Designing a minibinder against a Burkholderiales MIP18 family-like protein

The surface this binder covers is made mostly of loops, with a few helical residues, and mixes oily and aromatic side chains with polar and charged ones. It belongs to a MIP18 family-like domain-containing protein from Burkholderiales. The binder is a helical protein of 90 residues.

Target sequence: MEPELIAALEARIREALHSVQDPEMGENIVDLGLLEGILIDDQGVQVTLIPTSATCPMADVILDDAQAAVEAVCPAGTSVEIDMDWEQVWSPDRLAPALRERFGW

Starting binder: SDNDDEEIDEIIKKILEYGEELAKDGDPDAEKFYKNLKELLEMLKKASGGAARFILQLLKAIVERQYRKDGKEPSRRIYELILELMRKYQ

Co-folded model of the target and the binder:
Amino acid sequence: MEPELIAALEARIREALHSVQDPEMGENIVDLGLLEGILIDDQGVQVTLIPTSATCPMADVILDDAQAAVEAVCPAGTSVEIDMDWEQVWSPDRLAPALRERFGW
Amino acid sequence: SDNDDEEIDEIIKKILEYGEELAKDGDPDAEKFYKNLKELLEMLKKASGGAARFILQLLKAIVERQYRKDGKEPSRRIYELILELMRKYQ
Repeated sequence: MEPELIAALEARIREALHSVQDPEMGENIVDLGLLEGILIDDQGVQVTLIPTSATCPMADVILDDAQAAVEAVCPAGTSVEIDMDWEQVWSPDRLAPALRERFGW
Repeated sequence: SDNDDEEIDEIIKKILEYGEELAKDGDPDAEKFYKNLKELLEMLKKASGGAARFILQLLKAIVERQYRKDGKEPSRRIYELILELMRKYQ
């Protein structure tokens, strides 16, 4: 896939992930800083999310919603895998600027 | 339980008393800290499960930063009380 097409798909995936909310916080997962990365290669699309320290029982809901959102913007037949990186530690520095201002970080 | 709720309310009351003590001299930084502390504690009282633990993690970070900046006894006591709240929410 050409680099420009990869960059365009990554941007669409990132925008799609803004539609995925944490059902308890009512904020989207990108603004909450849960998106670690998006990898697009010849094997497909891999999205890595970061759990919060609370490791909410909503993790399965968030993974399912993220899977559906990313699949909806990918070409048909694209392999999409959403994973949690349980080794990564979340911090308030990951919050979007508006949320940092609202929470006082 | 009703006993746990009373203990949580007592801890929150103490946190707010120390926050008010920090802010009483009109320091804008302490006043902003106190305002944010109040808002996050109100969110905590309405939250459950993962949201409550997430808010407590945020409170811990914010209070730790405040104490590192001011080195004051009320900030240290707030930090200890936040740790006590986190144990209640386990």

The structures and binding effects described here may be believable, but all are computed and none is measured. Each step alters the parent sequence, meaning the best design so far. Swapped residues are always the binder's, and the residues they touch are the target's.

1. Binder Leu58, in helix 3, rests against target Pro92 and Phe103. What does isoleucine in place of Leu58 do to the predicted strength of the complex? It strengthens it, and the swap enters the parent sequence. Ile58 keeps Phe103 and trades Pro92 for Trp90. Branching closer to the backbone may fit the same oily bulk better between the two aromatic rings.

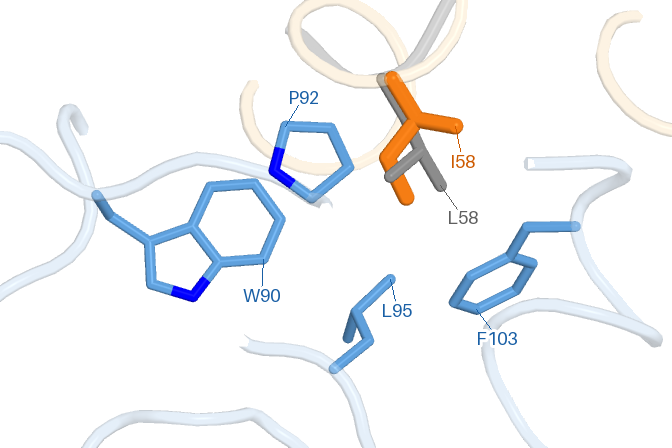
Isoleucine (orange) in place of Leu58 (gray), with target Trp90, Pro92, Leu95 and Phe103 in blue. Dashes in these pictures mark polar contacts in a single prediction; the text counts only contacts that most of the models share.

2. Binder Leu40 touches target Phe103, Arg53 touches target Ala54, and Phe54 lies against Met25, Leu32, Thr52 and Trp90. With glutamate in place of Leu40 and tyrosine in place of both Arg53 and Phe54, would predicted binding suffer? Yes, badly. Glu40 only grazes Phe103, although Tyr53 reaches Thr52 and Trp90, and Tyr54 adds Leu34 and a hydrogen bond to Asp22. Putting a charge and a hydroxyl in oily surroundings may cost more than these contacts repay.

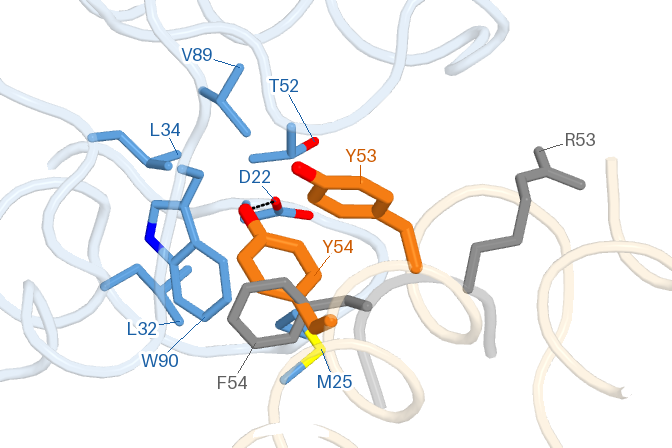
Tyrosine in place of Phe54 and Arg53, near target Asp22, Met25, Thr52 and Trp90.

3. Binder Asn36 skims target Gly104, Leu40 meets Phe103, and Ile62 meets Gly104 and Trp105. In your view, do glutamine in place of Asn36, alanine in place of Leu40 and leucine in place of Ile62 push predicted affinity up or down? Down. Gln36 hydrogen-bonds to the Gly104 backbone, but binder Arg65 loses its own bond there. Leu62 keeps only Trp105, and Ala40 has no lasting contact. Reduced cover on Phe103 is one plausible cause.

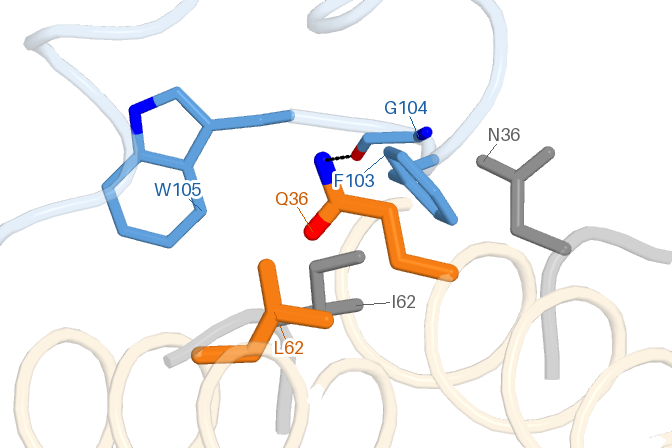
Leucine in place of Ile62 and glutamine in place of Asn36, with target Phe103, Gly104 and Trp105.

4. Binder Gly49 hardly reaches target Glu24, while Ile58 sits against Trp90 and Phe103. What do tyrosine in place of Gly49 and phenylalanine in place of Ile58 do to the modelled strength of the complex? They weaken it greatly. The binder can no longer be placed reliably, so its new contacts are unknown. A ring at position 58 may be too bulky, though the tyrosine could also contribute.

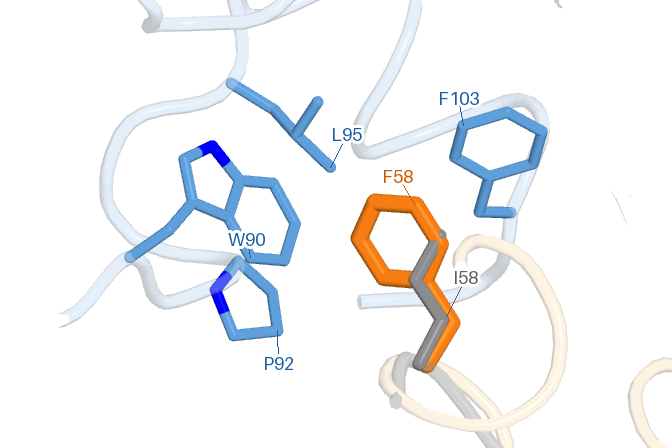
Phenylalanine in place of Ile58, laid onto the earlier design's pose beside target Trp90, Pro92, Leu95 and Phe103.

5. Binder Gly49 still lies at the fringe of target Glu24. With phenylalanine in place of Gly49, would binding be expected to suffer? No, it would hold about steady, and the parent sequence stays. Phe49 also just brushes Glu24, and binder Ser48 gains a hydrogen bond to that residue. The ring seems to find little to rest on.

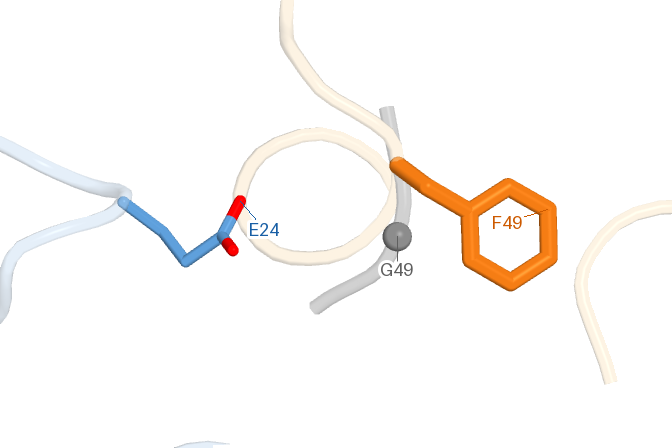
Phenylalanine in place of Gly49, with target Glu24.

6. Binder Glu39 grazes target Arg102, and Phe54 contacts Met25, Leu32, Thr52 and Trp90. Would you say glutamine in place of Glu39 and valine in place of Phe54 move computed affinity up or down? Down. Gln39 only skims Arg102 and Phe103, Val54 loses Leu32, and binder Gly50 and Ala51 lose their backbone hydrogen bonds to Glu24. Valine may be too short for this site, but its effect is not isolated.

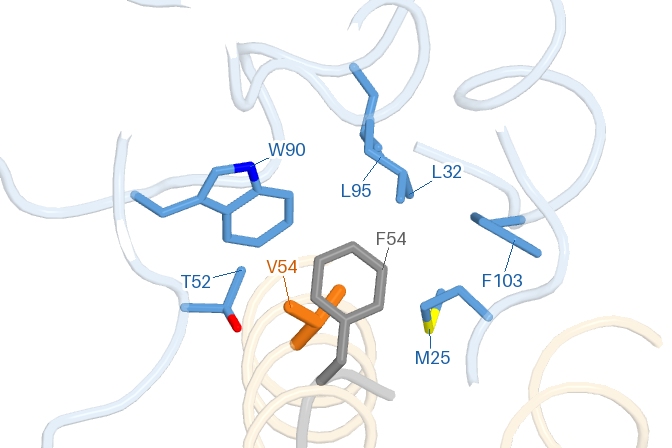
Valine in place of Phe54, near target Met25, Leu32, Thr52 and Trp90.

7. Binder Glu7 in helix 1, Arg77 in helix 4 and the terminal Gln90 make no lasting contact with the target. What do aspartate in place of both Glu7 and Arg77 and arginine in place of Gln90 do to the predicted strength of the complex? Nothing notable, and they are not kept. The new side chains do not engage the target either, which probably explains it.

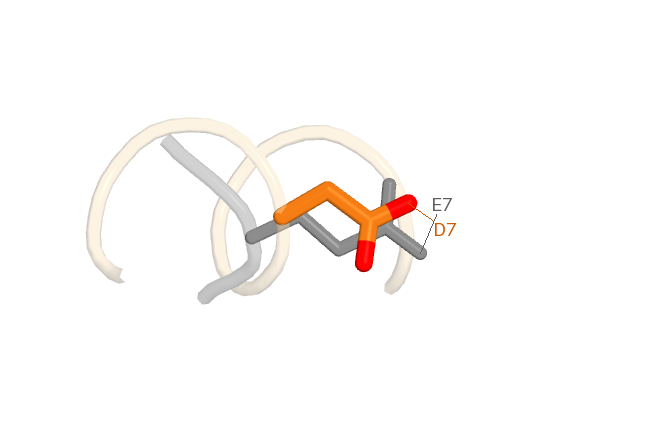
Aspartate in place of Glu7, with no target residue near enough to draw.

8. Binder Leu40 touches target Phe103, Ala61 touches Pro92 and Trp105, and Arg65 lies on Trp105 while hydrogen-bonding to the Gly104 backbone. With isoleucine in place of Leu40, leucine in place of Ala61 and glutamate in place of Arg65, would modelled binding suffer? Yes, severely. No trustworthy arrangement of the complex emerges. Leucine may crowd a space suited to alanine, and glutamate cannot donate a hydrogen bond as arginine does.

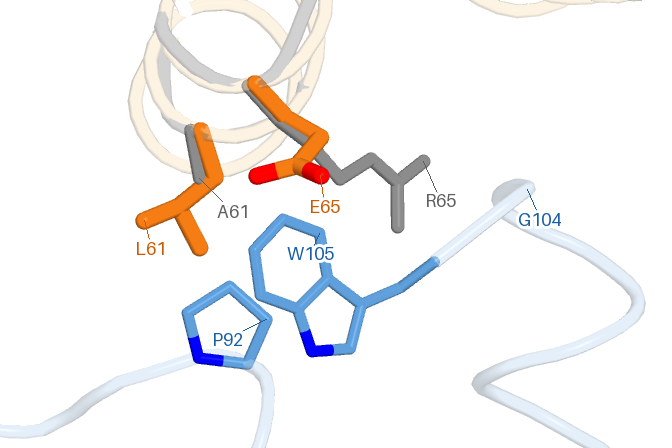
Leucine in place of Ala61 and glutamate in place of Arg65, laid onto the earlier design's pose by target Pro92, Gly104 and Trp105.

9. Binder Leu40 leans on target Phe103, and Gly49 scarcely meets Glu24. Do you think valine in place of Leu40 and phenylalanine in place of Gly49 push predicted affinity up or down? Up, and both join the parent sequence. Val40 keeps Phe103, while Phe49 has no stable partner. Binder Met43 gains Arg102, Phe54 gains Leu95, and a hydrogen bond from Ser48 to Glu24 replaces those from Gly50 and Ala51. Since Phe49 alone changes little in step 5, valine appears to matter, alone or with the ring, perhaps by letting the helices resettle.

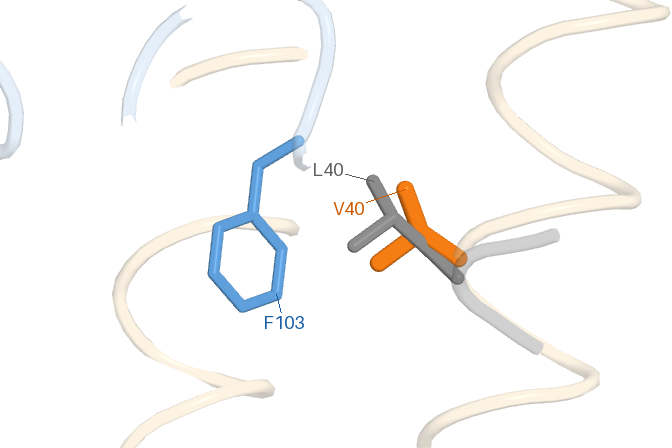
Valine in place of Leu40, with target Phe103.

10. Binder Ile62 rests on target Trp105. What does arginine in place of Ile62 do to the computed strength of the complex? It weakens it. Arg62 touches Gly104 and hydrogen-bonds to its backbone but leaves Trp105. Binder Asn36 gains contacts, while Phe54 loses Leu95 and Ala61 loses Pro92. New hydrogen bonds apparently do not make up for lost oily contact.

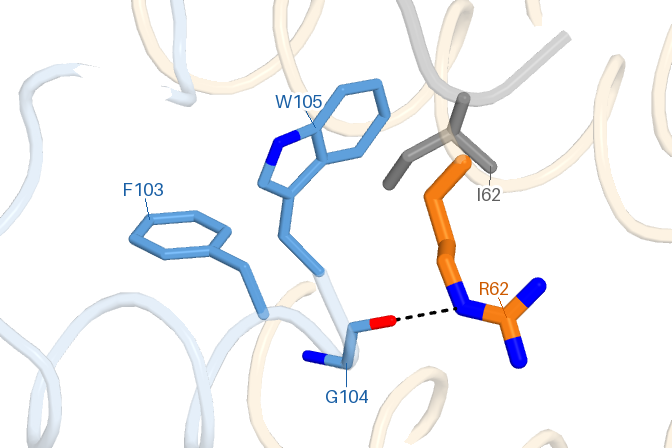
Arginine in place of Ile62, with target Phe103, Gly104 and Trp105.

11. Binder Val40 touches target Phe103, Arg53 now hydrogen-bonds to target Ser53 and Thr55, and Phe54 contacts Met25, Leu32, Thr52, Trp90 and Leu95. With leucine in place of Val40, phenylalanine in place of Arg53 and methionine in place of Phe54, would predicted binding suffer? No, it would actually improve, and all three are carried forward. Leu40 keeps Phe103, Phe53 lies on Thr52 and Ser53, and Met54 holds Met25, Thr52 and Trp90. The binder shifts, its Glu39 forming a salt bridge with Arg102 and its Met43 reaching Met25. A flexible methionine beside a flat ring may allow better seating, though no single swap can be credited.

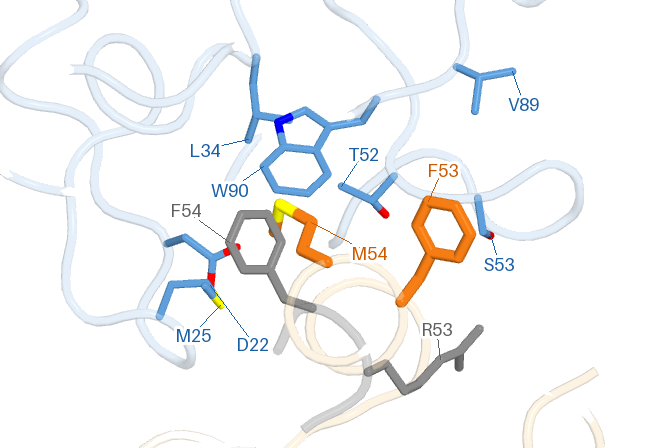
Methionine in place of Phe54 and phenylalanine in place of Arg53, near target Met25, Thr52, Ser53 and Trp90.

12. Binder Ser48 hydrogen-bonds to target Glu24 through both backbone and side chain, Gly50 grazes Thr52, and Arg65 holds Gly104 and Trp105. Would you expect valine in place of Ser48, isoleucine in place of Gly50 and leucine in place of Arg65 to send modelled affinity up or down? Down. Ile50 reaches target Thr52, Cys56 and Met58. Val48 keeps the backbone bond and Leu65 keeps Trp105, but neither side chain can hydrogen-bond, a loss that may outweigh the added packing.

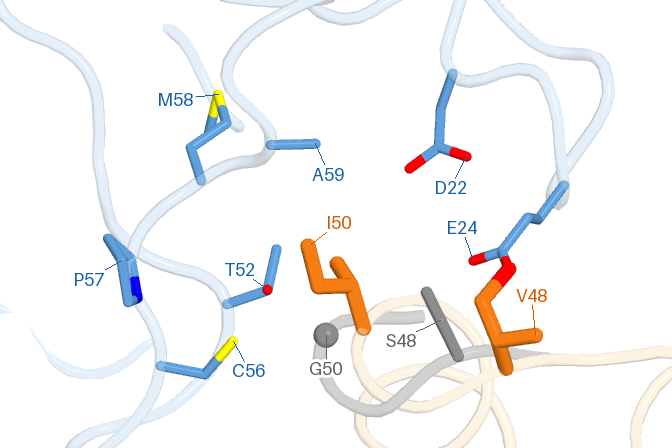
Isoleucine in place of Gly50 and valine in place of Ser48, near target Glu24, Thr52, Cys56 and Met58.

13. Binder Phe53 covers target Thr52 and Ser53. What does leucine in place of Phe53 do to the expected strength of the complex? It weakens it. Leu53 makes only glancing contact with Thr52, and binder Ala51 loses Met25. This lone swap suggests that a flat ring suits this loop better than a branched chain.

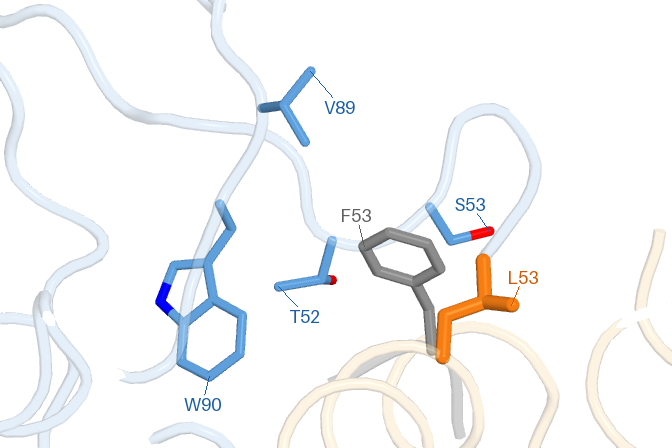
Leucine in place of Phe53, with target Thr52, Ser53, Val89 and Trp90.

14. Binder Phe53 lies on target Thr52 and Ser53, and Met54 on Met25, Thr52 and Trp90. With histidine in place of Phe53 and leucine in place of Met54, would computed binding suffer? No, it would stay about level, and the parent sequence is unchanged. His53 keeps both contacts, supporting the idea that ring shape matters. Leu54 loses Met25 but retains Thr52 and Trp90.

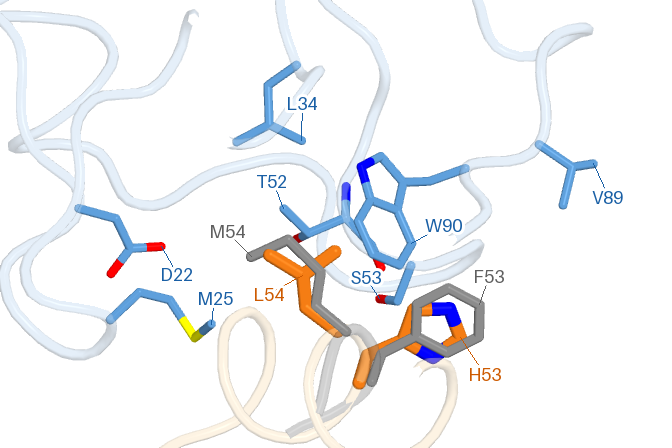
Leucine in place of Met54 and histidine in place of Phe53, near target Met25, Thr52, Ser53 and Trp90.

15. Binder Ser48 hydrogen-bonds to target Glu24, Ala51 touches Glu24 and Met25, and Arg65 engages Gly104 and Trp105. In your opinion, do histidine in place of Ser48, leucine in place of Ala51 and threonine in place of Arg65 push predicted affinity up or down? Far down. His48 keeps only the backbone bond, Leu51 keeps its neighbours and adds a backbone bond to Glu24, and Thr65 hardly reaches Trp105. Binder Glu39 also loses its salt bridge. Losing arginine's reach is a likely contributor, and bulk at position 51 may be another.

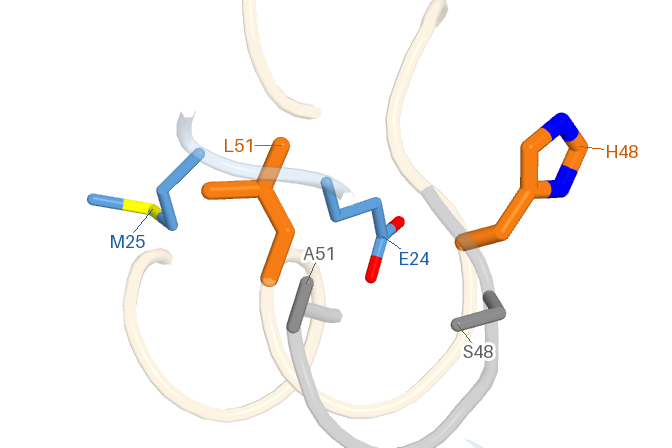
Leucine in place of Ala51 and histidine in place of Ser48, with target Glu24 and Met25.

16. Binder Ala51 sits against target Glu24 and Met25, and Arg65 against Gly104 and Trp105. What do leucine in place of Ala51 and aspartate in place of Arg65 do to the modelled strength of the complex? They weaken it sharply. Leu51 keeps the same partners, but binder Ser48 loses its backbone bond to Glu24 and Ile55 loses Met25, hinting at crowding. The short Asp65 misses Gly104 and merely brushes Trp105. Either swap, or both, could be responsible.

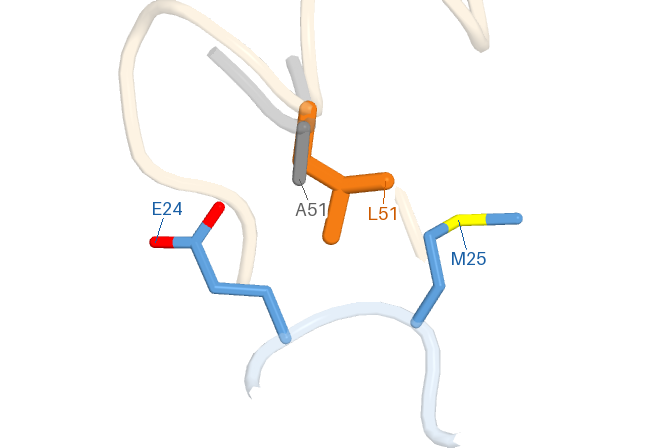
Leucine in place of Ala51, with target Glu24 and Met25.

17. Binder Glu39, in helix 2, forms a salt bridge with target Arg102. With proline in place of Glu39, would predicted binding suffer? No, it would hold roughly steady, though the swap is not kept. Pro39 has no lasting contact, and binder Asn36 gains Gly104. The salt bridge seems dispensable. The contacts do not explain why proline, which usually disturbs helices, is tolerated.

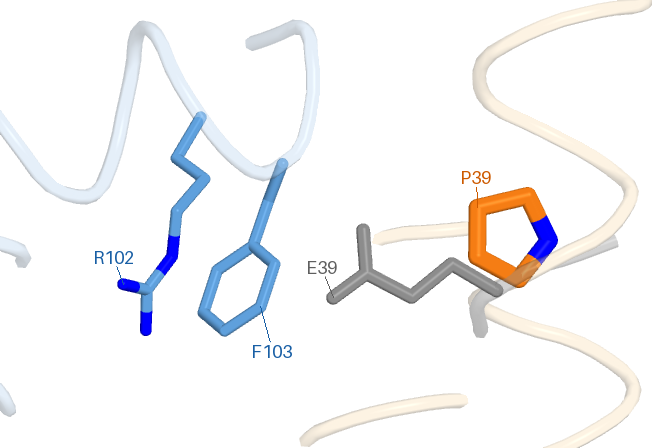
Proline in place of Glu39, with target Arg102 and Phe103.

The best design is the one from step 11, predicted to bind far better than the start. It carries Phe49, Phe53, Met54 and Ile58, with position 40 back at leucine.

Final binder: SDNDDEEIDEIIKKILEYGEELAKDGDPDAEKFYKNLKELLEMLKKASFGAAFMILQILKAIVERQYRKDGKEPSRRIYELILELMRKYQ

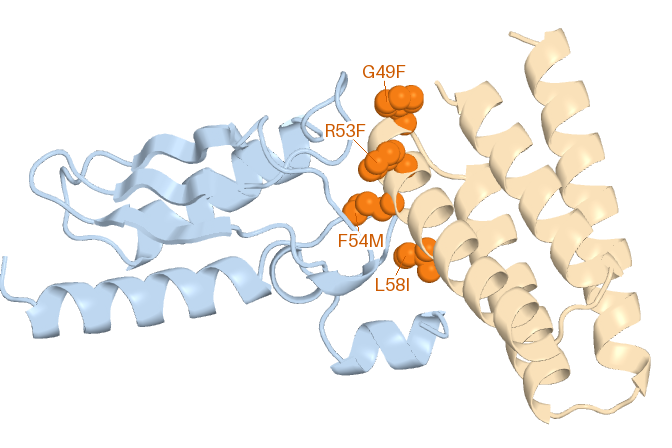
The final complex, with the target pale blue, the binder pale orange and side chains that differ from the start as orange spheres.

The predictions favor a binder whose helix 3 lays oily side chains across target Met25, Trp90, Pro92, Phe103 and Trp105. Isoleucine is preferred to leucine at binder position 58 and to arginine at 62. Position 53 does well with a ring, phenylalanine or histidine, against target Thr52 and Ser53. Position 54 suits a sizeable nonpolar residue such as methionine or leucine. From helix 2, leucine or valine at 40 covers target Phe103.

Around this core, the favored designs keep binder Ser48 hydrogen-bonded to target Glu24, and binder Arg65 on target Gly104 and Trp105. Every variant lacking Arg65 is predicted to bind worse, though each carries other swaps too. With the same caution, the predictions argue against enlarging binder Ala51, Ala61 or Ile58, against valine or tyrosine at 54, and against glutamate or alanine at 40.